Scientist: The target is the 16S rRNA (guanine(966)-N(2))-methyltransferase RsmD from Veillonellaceae.

Target sequence: MRIIGGNAKGTLLSSPEGRNTRPTLGRVRESVFNVLANVGILETKVLDIFAGTGAMGLEALSRGAGEAVFLDKATGAIIRENALRCHAADRSRILKGDVSSSLKALRGQKFDYIFMDPPYRKGYINEVLQEVFDCDLPAEEAIIIAEHSVSEPPDLSLFQGKCQLWKEKKVGAIVVSYLQCR

Starting minibinder: SEPDLSTPEGKERRLREIVDNYINITRRTLELRVDEGGRERMKEALKEALKLKKELKKMEPEEAARVLMEFSKKHGGIAAGQMKRKLREFLAQ

Folding the sequences together gives this model.
């Protein structure tokens, strides 16, 4: 997969298996960053939870985000390699522990954009969201960008007063929910 | 090189940097294609920010910080949120 826009446009990203050729993944990232361009990316602080290759956080950095923190217990070396390819390593911080421990380690920091693409497991997206709010990670006006399947939506009734659904987009079988934080 | 927030000159420089950052982000966002229902409000916010930037020269730093905080509360969005955060950091010094 390649960075779509910004100063690292066209950079080829390594993947864990080297076989990720699904065009849907590029379309999801393009759809997300079309939305975020209308909101503003410059000098934002970005959190990429379940970062995988780091494509979401690195796209944000390429488009002018100030810094990104990447959480993934399995892919840290790949994210570092991809950050170097994008000339973004100096603005990238990678936490390799399990997501819960990494989120707790981030207490005291505030993020303007929080990306999450949790593994499909019933209710896990809600557990991740709960911990994001328990650690007080969203900055004022922050947007959480949550990728999920149609069958695994976040239960927003659990987060009344914390965020609300602002926008939702379907890209193939993937749903992207944009949660506006207070 | 961080401004020296123990001096009025350093405080004024930091506050100018905060408003300049807001202006630059808002201008850049308006240059990109924007089809959401916020374009006109964003143009209004930019006009007000440019006016405030001129007026900051005439204000004590504490007054300028309060005026910018009220501006950031009046206008929503990511750029306003970034401004609020930077102003809180400034006021905590």
């Amino acid at each position: 997969m390649r960075i779509i826009g910004g100063n690292a446009k066209g950079t080829l990203l390594s993947s864990p298996e080297g076989r990720n050729t699904r065009p849907t993944l590029g379309r999801v990232r393009e759809s997300v960053f079309n939305v975020l361009a209308n909101v503003g990316i410059l000098e934002t602080k970005v959190l990429d939870i379940f970062a995988g290759t780091g494509a979401m956080g690195l796209e944000a950095l390429s488009r002018g985000a100030g810094e990104a923190v990447f959480l993934d217990k399995a892919t840290g070396a790949i994210i570092r390699e991809n950050a170097l390819r994008c000339h973004a390593a100096d603005r990238s911080r990678i936490l390799k522990g399990d997501v819960s421990s990494s989120l707790k380690a981030l207490r005291g920091q505030k993020f303007d954009y929080i990306f999450m693409d949790p593994p499909y497991r019933k209710g896990y997206i809600n557990e991740v969201l709960q911990e994001v709010f328990d650690c007080d990670l969203p900055a004022e006006e922050a947007i959480i960008i949550a990728e999920h399947s149609v069958s695994e939506p976040p239960d927003l009734s659990l987060f009344q007063g914390k965020c609300q659904l602002w926008k939702e987009k379907k890209v193939g079988a993937i749903v992207v929910s944009y949660l506006q934080c207070r | 090189s961080e401004p020296d927030l123990s001096t009025p000159e350093g405080k004024e420089r930091r506050l100018r940097e905060i408003v300049d950052n807001y202006i630059n982000i808002t201008r850049r966002t308006l240059e990109l294609r924007v089809d959401e229902g916020g374009r006109e409000r964003m143009k209004e916010a930019l006009k007000e920010a440019l006016k405030l930037k001129k007026e900051l020269k005439k204000m004590e730093p504490e007054e300028a910080a309060r005026v910018l905080m009220e501006f950031s509360k009046k206008h929503g969005g990511i750029a306003a949120g970034q401004m609020k955060r930077k102003l809180r950091e400034f006021l905590a010094q």

Colleague: All structures and outcomes here are computed, and only experiments could confirm them.

Scientist: What do Val34Lys, Gly76Gln and Arg85Tyr do to the binder?

Colleague: Together they are predicted to be damaging. Loop residue Val34 rests against target Asn38, Gly76 grazes target Glu141, and Arg85 on helix 4 forms a salt bridge with target Asp112. Tyrosine cannot supply that charge, but the variant has no reliable placement, so the cause is uncertain.

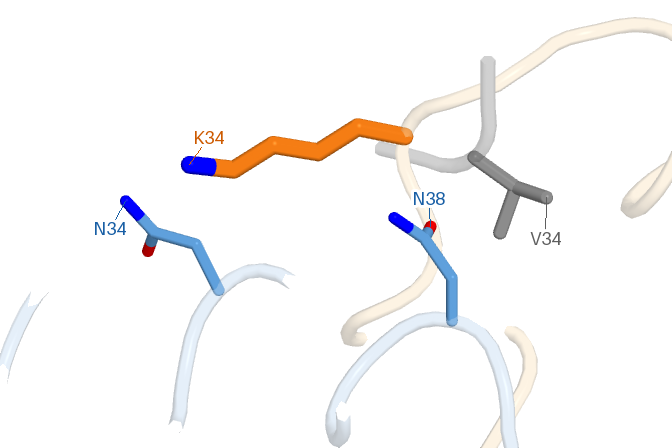
Val34Lys is shown with the old side chain gray, the new one orange, and target Asn34 and Asn38 blue. Only one of the repeated predictions is pictured each time, with dashes for its possible hydrogen bonds; the text counts only contacts that most of the models share.

Scientist: How about Glu36Asn, Ile78Thr and Lys84Tyr?

Colleague: Predicted affinity decreases. Glu36 has no steady contact, but on helix 4, Ile78 lies against target Val39, Asp112 and Tyr113, and Lys84 pairs with target Glu141. Losing hydrophobic bulk or positive charge could explain why the binder no longer docks convincingly.

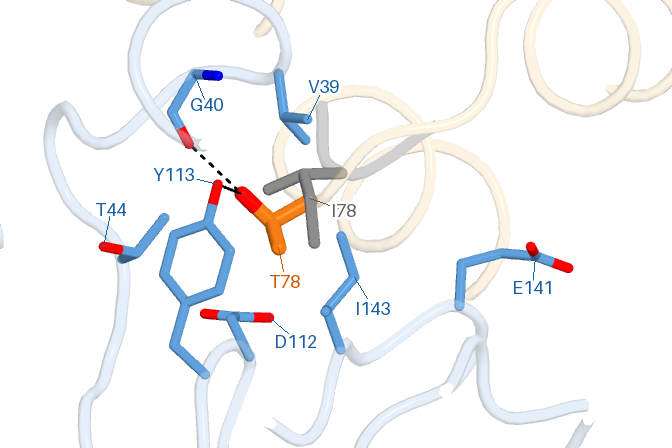
Ile78Thr appears beside target Val39, Asp112 and Tyr113.

Scientist: And Asn24Leu with Ile78Ala?

Colleague: The calculation disfavors them. Asn24 on helix 1 only brushes target Leu42, while alanine at 78 removes most of a packed side chain. That truncation is a plausible cause, though the new contacts are unresolved.

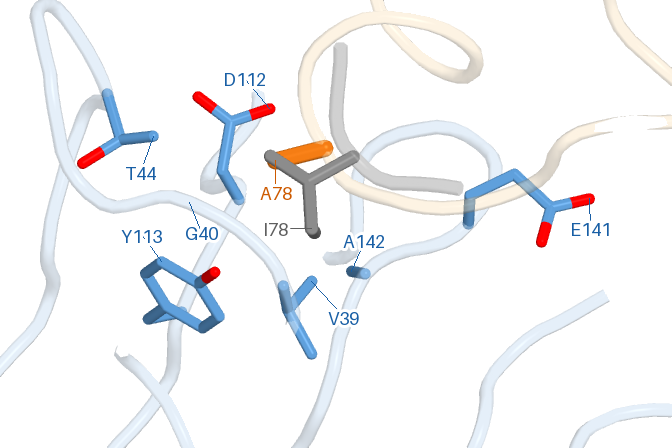
Ile78Ala is drawn with target Val39, Asp112 and Tyr113.

Scientist: What about Ile25Leu and Lys84Glu?

Colleague: The predicted effect is negative. Leucine reshapes a helix 1 side chain that meets target Leu42, and glutamate reverses a charge facing target Glu140 and Glu141. Repulsion seems likely, but there is no dependable structure to show it.

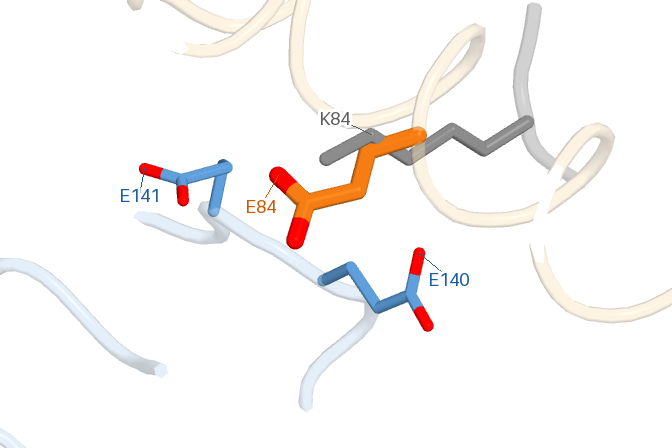
Lys84Glu is shown near target Glu140 and Glu141.

Scientist: How do Asp35Gln and Glu36Ser fare?

Colleague: They are predicted to be harmful. Loop residue Asp35 hydrogen-bonds to target Asn38, whereas Glu36 has no stable partner. The longer glutamine may fit that bond poorly, although its position is uncertain.

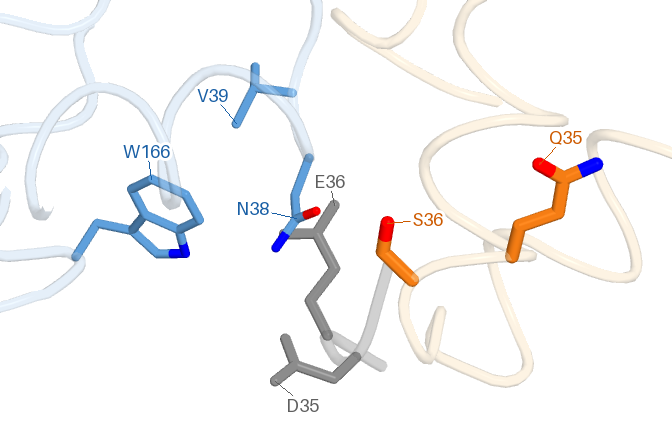
Asp35Gln and Glu36Ser are overlaid on the earlier pose, with target Asn38, Val39 and Trp166.

Scientist: What happens with Gly77Asp, Ile78Leu and Arg88Trp?

Colleague: Predicted affinity falls, and no clear binding mode emerges. Aspartate adds negative charge where Gly77 skims target Glu141, leucine alters the branching at 78, and tryptophan gives up the salt bridge from Arg88 to target Glu140. Any of these could contribute.

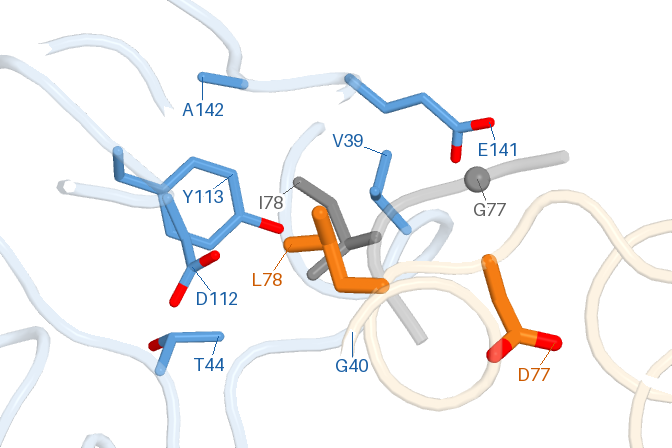
Ile78Leu and Gly77Asp appear with target Val39, Tyr113 and Glu141.

Scientist: And Gln82Arg alone?

Colleague: It is disfavored by the calculation, so the starting design remains the baseline. Gln82 on helix 4 hydrogen-bonds to the backbone of target Glu43. Arginine might seem suited to the nearby acids, but the variant cannot be placed reliably, and the contacts offer no explanation.

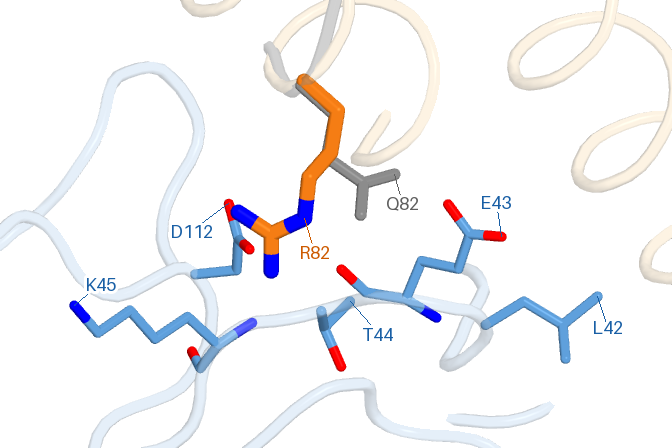
Gln82Arg is superimposed on the earlier pose, near target Glu43, Lys45 and Asp112.

Scientist: What about Val34Thr and Lys84Met?

Colleague: This design is predicted to be advantageous and becomes the baseline. Threonine resembles valine in shape but carries a hydroxyl, and simple packing gives way to side-chain and backbone hydrogen bonds with target Asn38. Binder Arg33 now engages that residue too. Met84 loses the salt bridge but lies along target Glu140 and Glu141, while Ile78 loses contact with target Asp112. The new bonds may outweigh those losses, though neither replacement is tested alone.

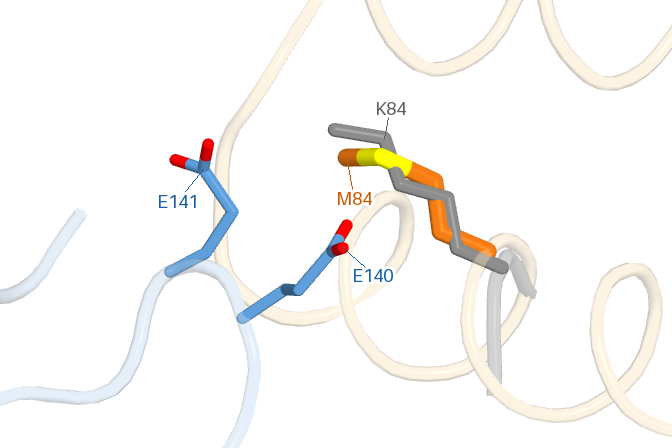
Lys84Met is drawn beside target Glu140 and Glu141.

Scientist: From there, what do Ile25Gln and Gly77Ala do?

Colleague: Predicted affinity decreases sharply. In the baseline, Ile25 covers target Leu42 and Glu43, and the Gly77 backbone hydrogen-bonds to target Glu141. Without a trustworthy new pose, I can only infer that glutamine is too polar or that alanine strains the loop.

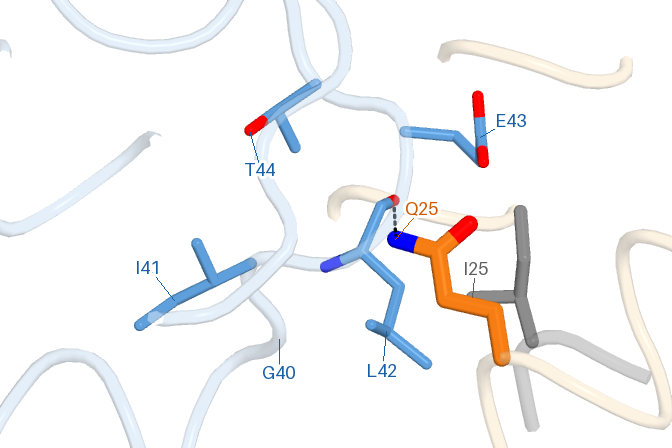
Ile25Gln appears near target Leu42 and Glu43.

Scientist: How about Arg33Tyr, Ile78His and Arg88Lys?

Colleague: They are predicted to be very harmful, and the docking is unsettled. Arg33 bonds to the backbone of target Asn38, Ile78 meets target Val39 and Tyr113, and Arg88 pairs with target Glu140. Lysine keeps the charge, so the two new rings may be the greater disturbance.

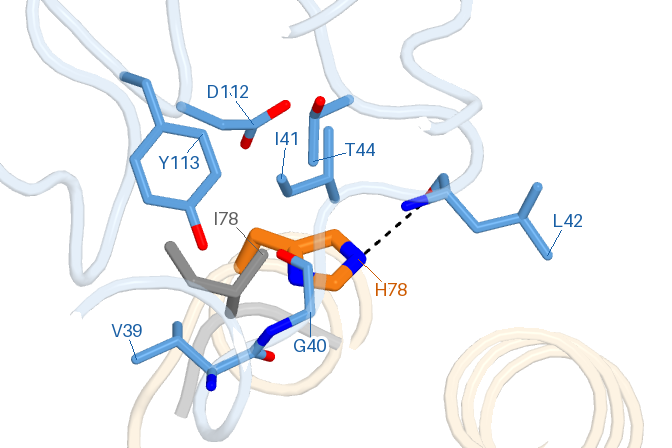
Ile78His is shown with target Val39, Asp112 and Tyr113.

Scientist: And Thr29Leu with Met84Ala?

Colleague: Their predicted effect is negative. Thr29 on helix 1 lightly touches target Ala37, Val39 and Gly40, where leucine might be crowded. Alanine probably cannot reach target Glu140 and Glu141 as methionine does. The modelled complex is too uncertain to separate these ideas.

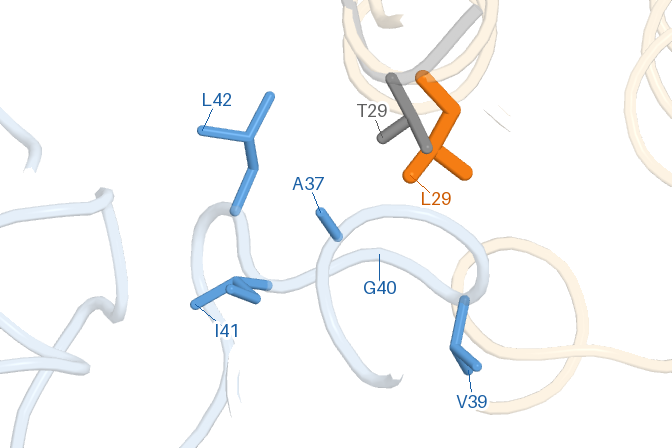
Thr29Leu is laid onto the earlier pose beside target Ala37, Val39 and Gly40.

Scientist: What does Ile78Val do by itself?

Colleague: It is predicted to be damaging. Valine offers one carbon less to target Val39 and Tyr113, and the binder loses its well-defined placement. In this baseline, the packing there seems to have little margin.

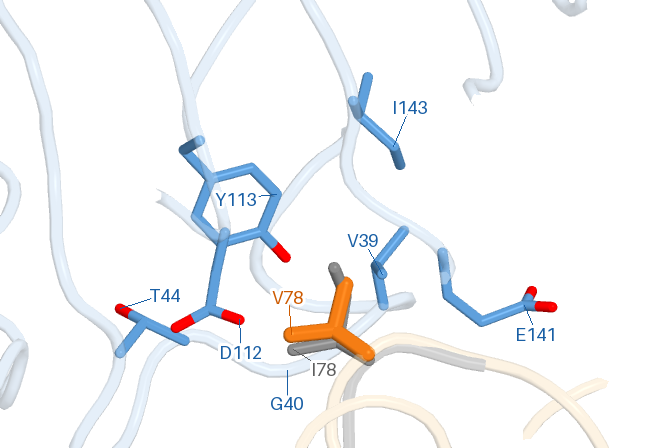
Ile78Val appears among target Val39, Tyr113 and Ile143.

Scientist: What about Arg28Ile and Ile78Leu?

Colleague: The calculation strongly disfavors the pair and finds no convincing arrangement. Arg28 on helix 1 leans on target Leu42, and Ile78 on target Val39 and Tyr113. Both replacements are hydrophobic, which suggests that oiliness alone cannot preserve the fit.

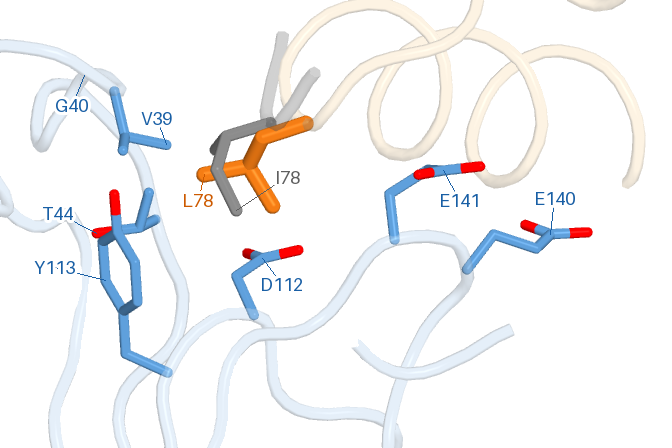
Ile78Leu is drawn near target Val39 and Tyr113.

Scientist: And Leu50Glu, Ile78Arg and Gly81Arg?

Colleague: Predicted affinity drops steeply, with the new contacts undetermined. One arginine puts charge at a hydrophobic contact, and the other adds bulk where Gly81 just reaches target Glu140 and Glu141. Leu50 on helix 2 has no steady target contact, so glutamate there might disturb the binder's own fold.

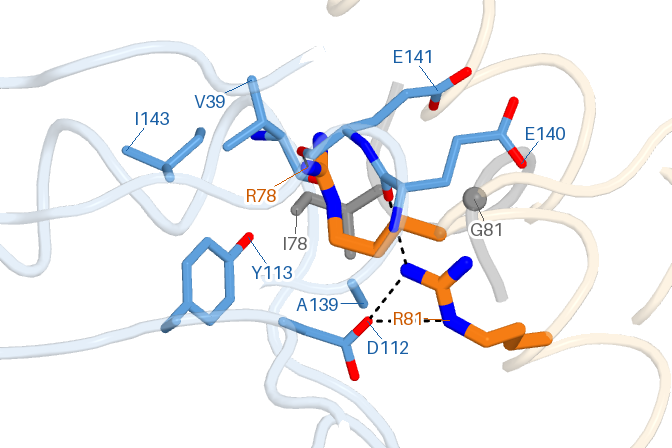
Ile78Arg and Gly81Arg are shown with target Val39, Tyr113, Glu140 and Glu141.

Scientist: What does Arg33Ala do?

Colleague: Predicted affinity increases greatly, making this the baseline. Alanine gives up arginine's hydrogen bond to the backbone of target Asn38 but still nestles against that residue, and the binder's Asp35 backbone gains a bond to it. A small side chain may let the loop settle better.

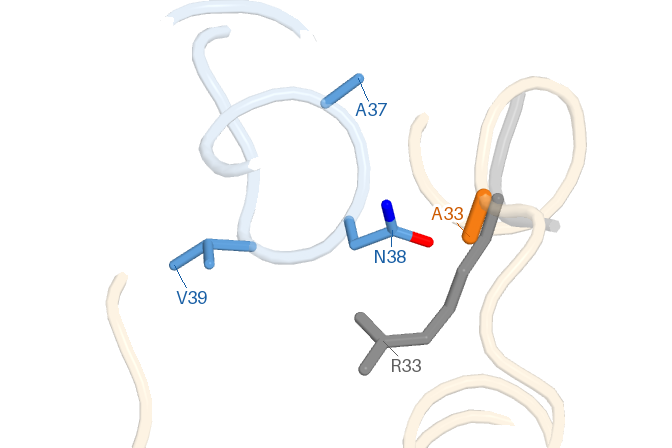
Arg33Ala appears beside target Ala37, Asn38 and Val39.

Scientist: How about Gly38Ser, Ile78Val and Gln82Arg?

Colleague: The combination is predicted to be helpful, and all three join the baseline. Gln82 bonds to the backbones of target Leu42 and Glu43. Arg82 keeps the latter bond, touches target Thr44, and forms salt bridges with target Glu43 and Asp112. Val78 retains target Val39 and Tyr113 and adds Asp112 and Ile143, while binder Ser38 on helix 2 merely grazes target Asn38.

Ile78Val and Gln82Arg are each disfavored alone in earlier baselines, so their effects appear to depend on each other, on Ser38, or on the remodelled loop.

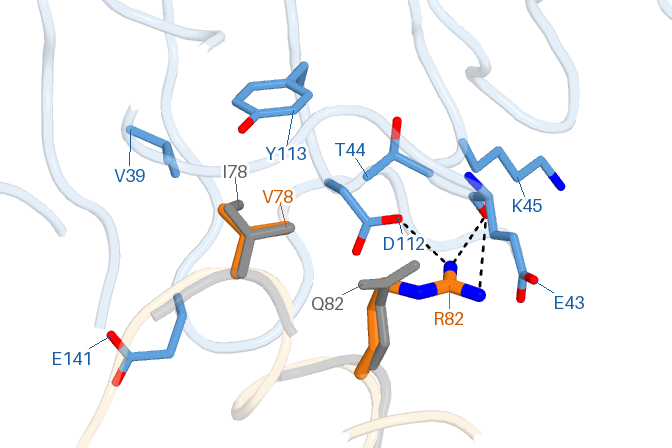
Ile78Val and Gln82Arg are drawn with target Val39, Glu43, Asp112 and Tyr113.

Scientist: And Val78Thr?

Colleague: The predicted effect is negative, so valine stays. Threonine gains a hydrogen bond to the backbone of target Gly40 and still meets Tyr113, but loses the packing against target Val39, Asp112 and Ile143. Since the two are similar in size, this site seems to value nonpolar contact above that bond.

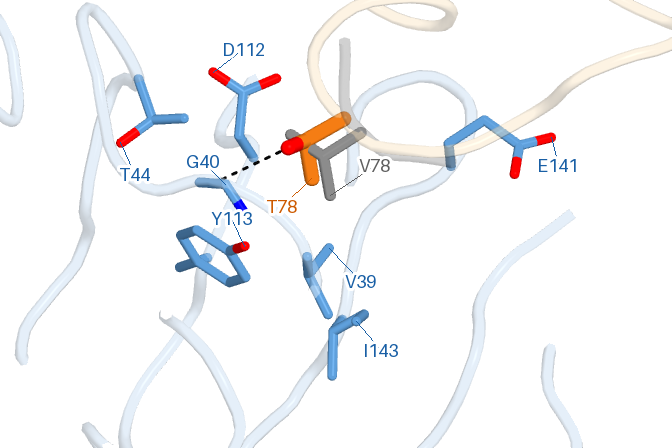
Val78Thr is shown among target Val39, Gly40, Tyr113 and Ile143.

Scientist: Which design is best overall?

Colleague: The one carrying Arg33Ala, Val34Thr, Gly38Ser, Ile78Val, Gln82Arg and Lys84Met. It has a confidently modelled interface and is predicted to be far better than the start.

Its sequence: SEPDLSTPEGKERRLREIVDNYINITRRTLELATDEGSRERMKEALKEALKLKKELKKMEPEEAARVLMEFSKKHGGVAAGRMMRKLREFLAQ

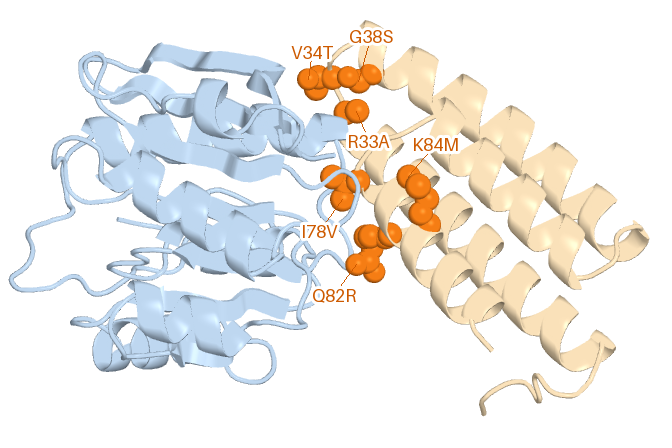
The whole complex shows the target in pale blue and the binder in pale orange, with side chains that differ from the start as orange spheres.

Scientist: So what does this target want from a binder?

Colleague: The predictions favor a loop that holds target Asn38, with a small Ala33 and backbone hydrogen bonds from Thr34 and Asp35. On binder helix 1, they favor nonpolar Ile25 and the long Arg28 against target Leu42, with polar Asn21 bonding to target Glu43.

At binder position 78, they favor a beta-branched hydrophobic residue against target Val39 and Tyr113, isoleucine or valine depending on context. Nearby, Arg82, Arg85 and Arg88 answer the target's acidic Glu43, Asp112 and Glu140, while Met84 and the Gly77 backbone meet target Glu141.

They disfavor polar residues at 78, and designs that replace Gly77 or put an acid at 84. Much of that evidence comes from combined replacements, so the clearest single preferences are alanine over arginine at 33 and valine over threonine at 78.